The target is a thioesterase from Flavobacteriales.

Target sequence: MINTPNPKDIVEAMLKNDHFSKWLKVDLIEISIGKCKLGLTVTQLMLNGFNIAHGGISYSLADSCLAFAANSYGFKCVSIETSIEHKIKVTQNEYLIAEAKEIKRDEKIARYDVHVTNKENQLVAYFKGTVHISTKKWELQ

Starting minibinder: GVREVQMLFLPIMQEAAKTGDTEAFYRKMHEMRDEYLKNSKPTKQQLRFLKSFMRNFMGPEADQ

All structures and binding outcomes here are computed, and none has been checked by experiment.

## Design 1: K18E and F57W

Binder K18, in helix 1, has no lasting target contact, while F57, in helix 3, packs against target F20, H54, G56 and I57. With K18E and F57W in place, predicted binding is stronger than for the starting sequence. E18 remains free, and W57 keeps those contacts and a backbone hydrogen bond to target H54. The larger ring may fill the site better, though neither substitution is isolated. Both enter the parent sequence.

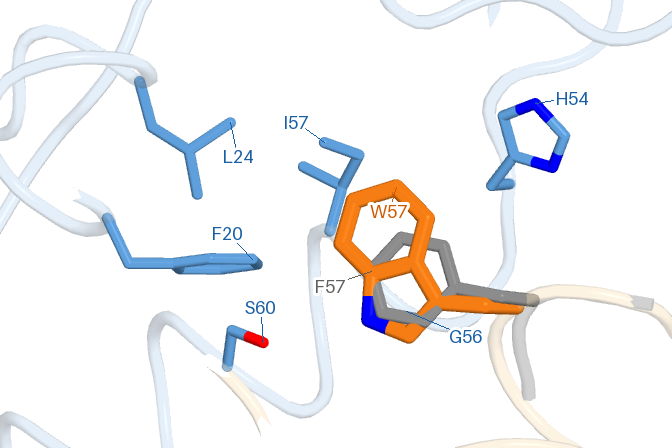
F57W, with the old side chain gray, the new one orange, and target residues including F20, H54, G56 and I57 blue. Each close-up shows one of several predicted models, with close polar atoms joined by dashes; the discussion ignores those that don't recur across predictions.

## Design 2: N56K

Binder N56, in helix 3, packs against target G55 and Y59 and hydrogen-bonds to H86 and the G55 and G56 backbone. N56K should come out far behind the parent sequence in predicted binding. No reliable binding mode emerges. A long, charged lysine probably cannot reproduce the short amide's fit.

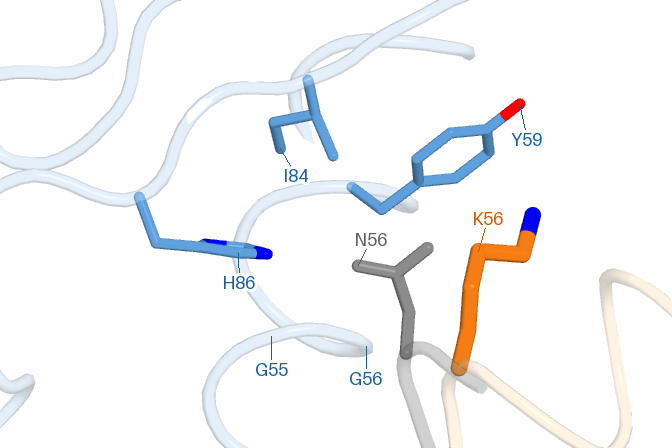
N56K beside target G55, G56, Y59 and H86.

## Design 3: Q6F

Binder Q6, in helix 1, lies against target F20 and hydrogen-bonds to S60. The forecast for Q6F is much worse binding. The model cannot place this binder with confidence, perhaps because a rigid, nonpolar ring suits this partly polar site poorly.

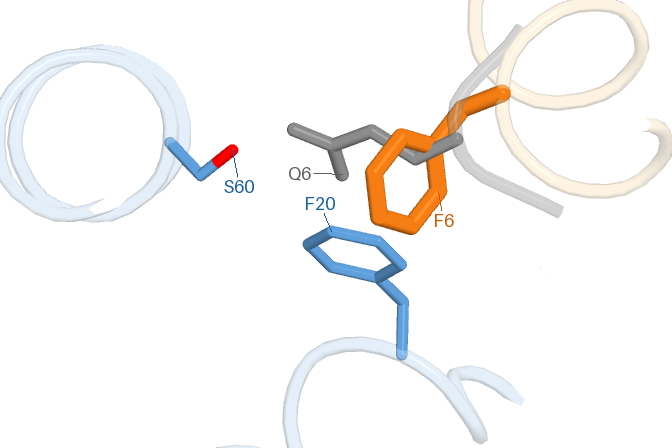
Q6F overlaid on the earlier pose, with target F20 and S60.

## Design 4: L10N

Binder L10, in helix 1, rests on target H19, F20 and W23. With L10N, binding is expected to decrease sharply relative to the parent sequence. The pose becomes uncertain. Asparagine is polar and presumably covers these three rings less well.

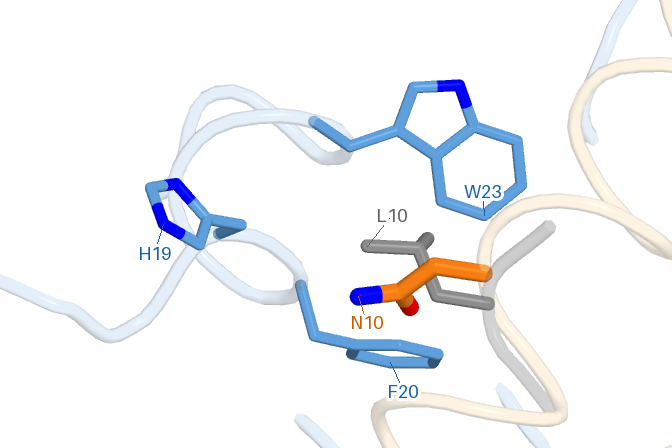
L10N overlaid on the earlier pose, with target H19, F20 and W23.

## Design 5: Q6W

Tryptophan replaces binder Q6, the neighbor of target F20 and S60. Q6W is predicted to make the binder far less potent. As with phenylalanine, no dependable pose appears, suggesting little room for aromatic bulk.

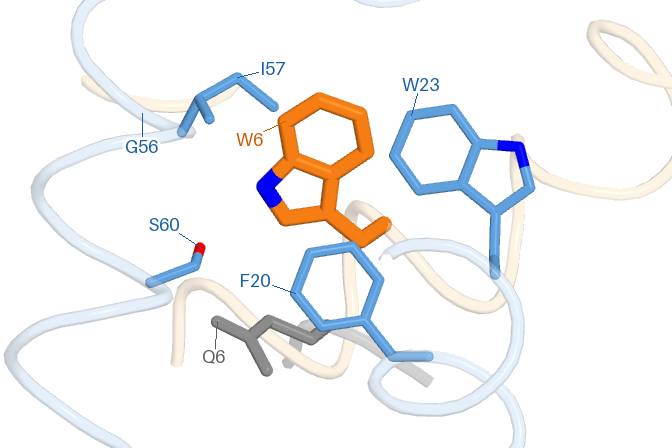
Q6W near target F20, W23 and S60.

## Design 6: V2K and S52Q

Binder V2, in the N-terminal loop, touches target Y59 and D63, and S52, in helix 3, hydrogen-bonds to Y59. With V2K and S52Q in place, modelled binding is much weaker than for the parent sequence. K2 forms a salt bridge with target D63, and Q52 hydrogen-bonds to Y59 and T82. However, the binder shifts and its R3 loses a salt bridge to target D18. The displacement may outweigh the new bonds, and either substitution could be responsible.

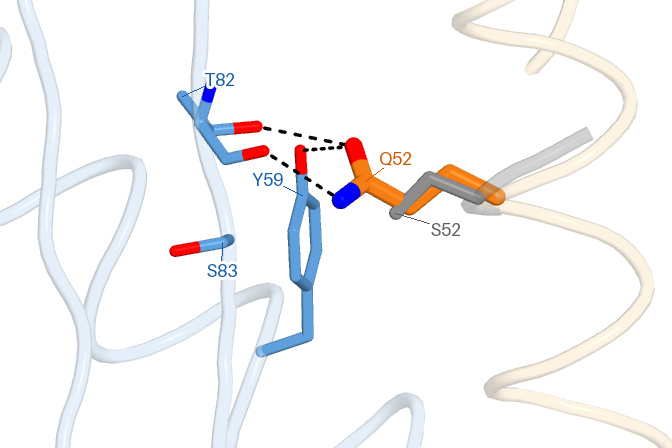
S52Q with target Y59, T82 and S83.

## Design 7: W57A

Binder W57 sits against target F20, H54, G56 and I57. W57A should fall far behind the parent sequence in computed binding. No convincing pose remains. A methyl group likely leaves empty the space that either aromatic ring fills.

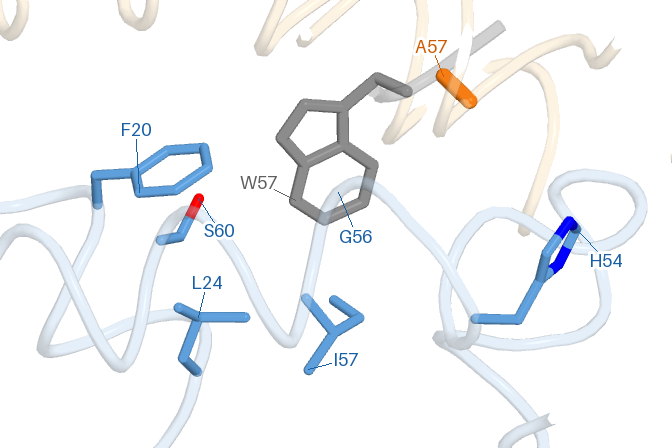
W57A among target F20, H54, G56 and I57.

## Design 8: N56H

Histidine replaces binder N56, which contacts target G55, G56, Y59 and H86. The outlook for N56H is likely worse binding. H56 keeps the backbone bond to target G56 and packs against Y59 and I84, but loses the bonds to G55 and H86. Binder Q45 also loses its bond to target I80. The ring seems tolerated better than lysine, without replacing the amide's hydrogen bonding.

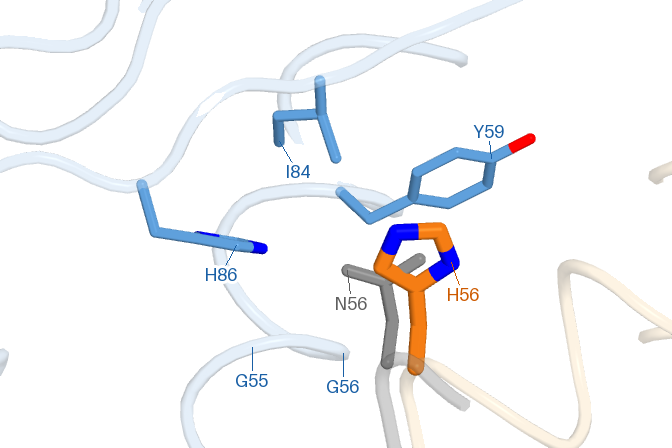
N56H with target G56, Y59, I84 and H86.

## Design 9: Q6E

Glutamate replaces binder Q6, which contacts target F20 and S60. With Q6E, binding is expected to increase relative to the parent sequence. E6 stays against target F20 but gives up the S60 bond and lies near the like-charged D63. Binder T22 and R48 gain hydrogen bonds to the backbone of target G49 and I80, respectively, while binder R3 and Q45 lose backbone bonds. Keeping glutamine's shape may preserve the fit, but the contacts do not clearly explain the gain. Q6E joins the parent sequence.

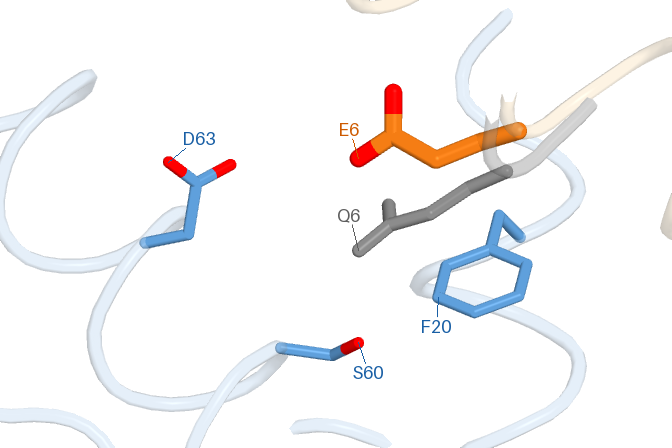
Q6E with target F20, S60 and D63.

## Design 10: R3T and M13V

Binder R3, in the N-terminal loop, forms a salt bridge with target D18, and M13, in helix 1, covers target F20 and W23. Together, R3T and M13V are predicted to make the binder far less potent. The model finds no trustworthy placement. Short, branched valine may fail to reach the rings, but the two effects cannot be separated.

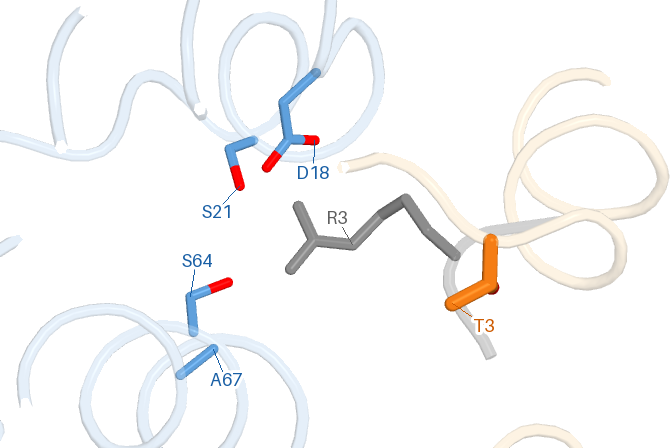
R3T overlaid on the earlier pose, with target D18, S21, S64 and A67.

## Design 11: G20I

Binder G20, in the loop after helix 1, only grazes target N48 and G49. With G20I in place, predicted binding is far weaker than for the parent sequence. The pose is unresolved. Isoleucine may crowd the target loop or disfavor a turn that glycine permits.

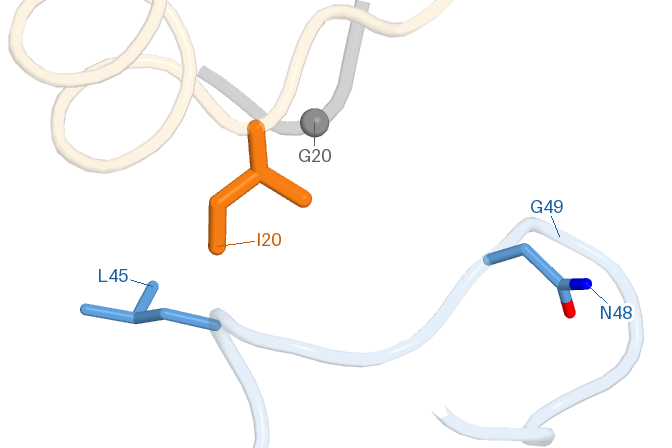
G20I near target L45, N48 and G49.

## Design 12: N56R

In the current parent sequence, N56 packs against target Y59 and hydrogen-bonds to G56 and H86. N56R should come out far behind in predicted binding. R56 makes backbone bonds to target G55 and G56, but the H86 bond disappears and the binder moves, losing contacts with target D18, N48 and G49. Like lysine, arginine appears too long here.

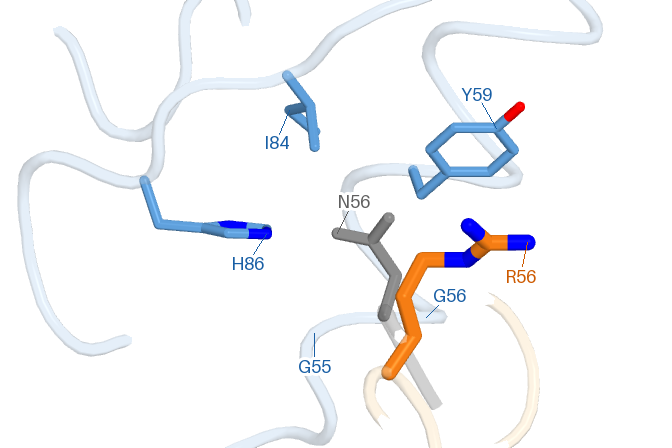
N56R with target G55, G56, Y59 and H86.

## Design 13: L10M and E18P

Binder L10 contacts target H19, F20 and W23, while E18 only brushes target N48. The forecast for L10M with E18P is much worse binding. M10 meets the same rings and P18 touches target L45, but binder A17, T22 and F25 lose their respective contacts with target N48, G49 and F50. Proline may distort the end of helix 1, although a cost from methionine cannot be excluded.

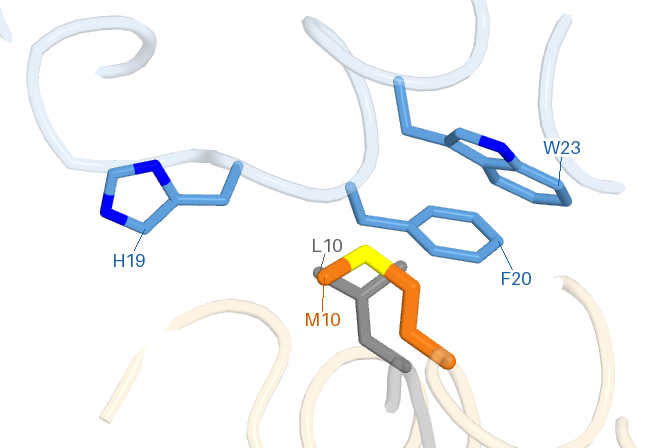
L10M against target H19, F20 and W23.

## Design 14: T22S

Binder T22, in helix 2, hydrogen-bonds to the backbone of target G49. With T22S, binding is expected to stay about level with the parent sequence. S22 holds no persistent contact and a few other contacts lapse, while binder W57 gains one with target W23. The G49 bond seems dispensable, and the substitution is not kept.

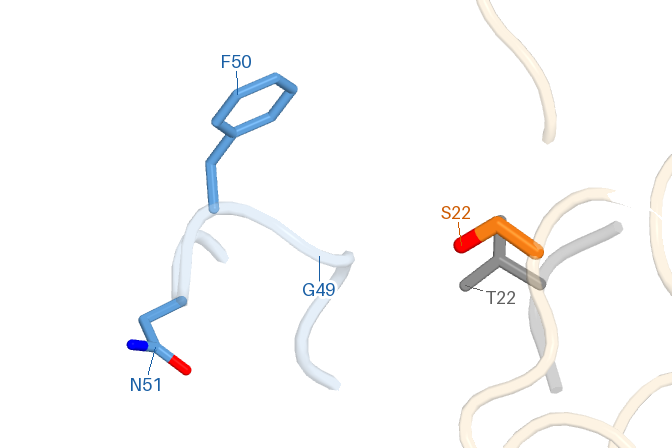
T22S near target G49, F50 and N51.

## Design 15: F53L

Binder F53, in helix 3, packs against target F20. F53L is predicted to make the binder far less potent than the parent sequence. No credible pose is found. Leucine is also hydrophobic, so the ring's size and flat face probably matter.

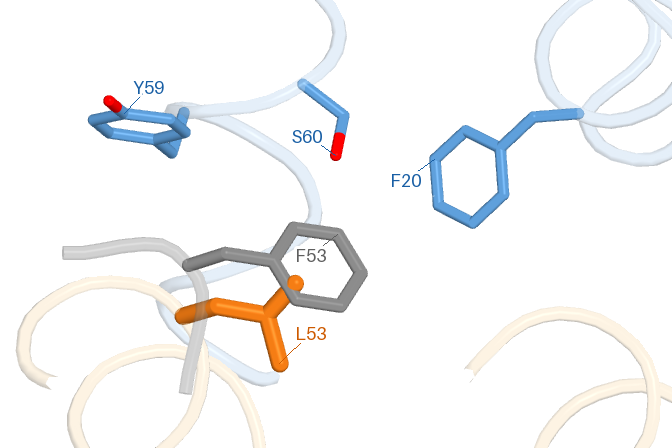
F53L with target F20, Y59 and S60.

## Design 16: R3H

Histidine replaces binder R3, the salt-bridge partner of target D18. With R3H in place, predicted binding is stronger than for the parent sequence. H3 makes no stable target contact, and binder E6 now lies near the like-charged target D18. These contacts leave the gain unexplained, but suggest that the salt bridge is not essential. R3H is carried forward.

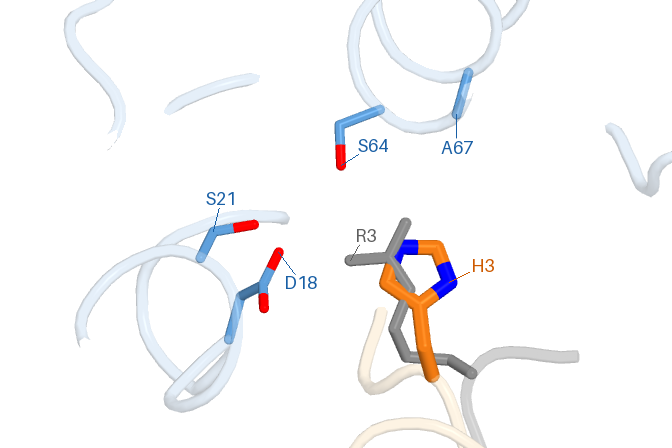
R3H with target D18, S21, S64 and A67.

## Design 17: R55K

Binder R55, in helix 3, has no regular contact with the target. R55K should come out about level with the parent sequence in predicted binding. K55 is likewise free, and binder M7 adds contacts with target D18 and F20. Exchanging positive side chains away from the interface plausibly matters little. The parent sequence keeps R55.

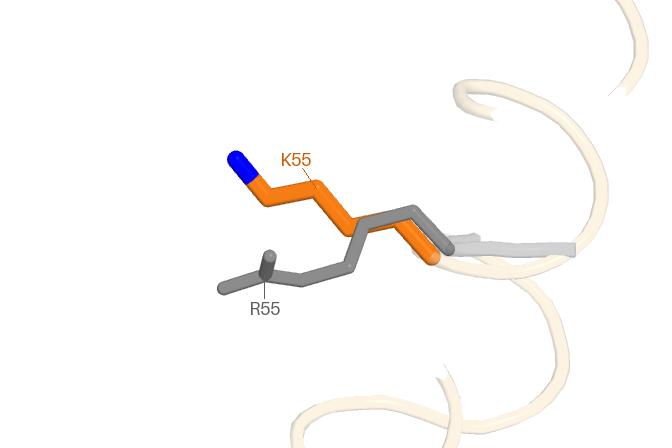
R55K, with no target residue close enough to be drawn.

## The final design and what the predictions favor

Design 16 is the best overall, carrying R3H, Q6E, K18E and F57W. It has a confidently modelled interface and is predicted to bind far better than the starting sequence.

Final sequence: GVHEVEMLFLPIMQEAAETGDTEAFYRKMHEMRDEYLKNSKPTKQQLRFLKSFMRNWMGPEADQ

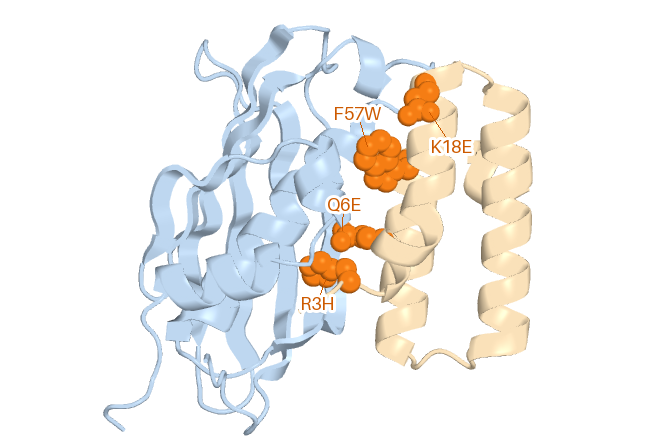
The final complex, with the target pale blue, the binder pale orange and the changed side chains as orange spheres.

The predictions favor hydrophobic cover of the target's F20 and W23 region by binder helices 1 and 3. Binder L10 and M13 lie against both rings, and F53 bridges target F20 and Y59. Binder position 57 needs a large aromatic: in the final model, tryptophan contacts target F20, L24, F50, G56 and I57 and hydrogen-bonds to S60 and the G56 backbone.

Around this core, the preferred binder residues are a compact asparagine at 56 to bond with target H86, a slender glutamate at 6 and glycine at 20. Histidine is favored over arginine at 3, and positions 22 and 55 tolerate conservative changes.

The predictions argue against aromatics at binder position 6, long positive side chains at 56, asparagine at 10, a bulky residue at 20, and removing the rings at 53 or 57. They also caution against adding salt bridges or hydrogen bonds at the cost of shifting the pose.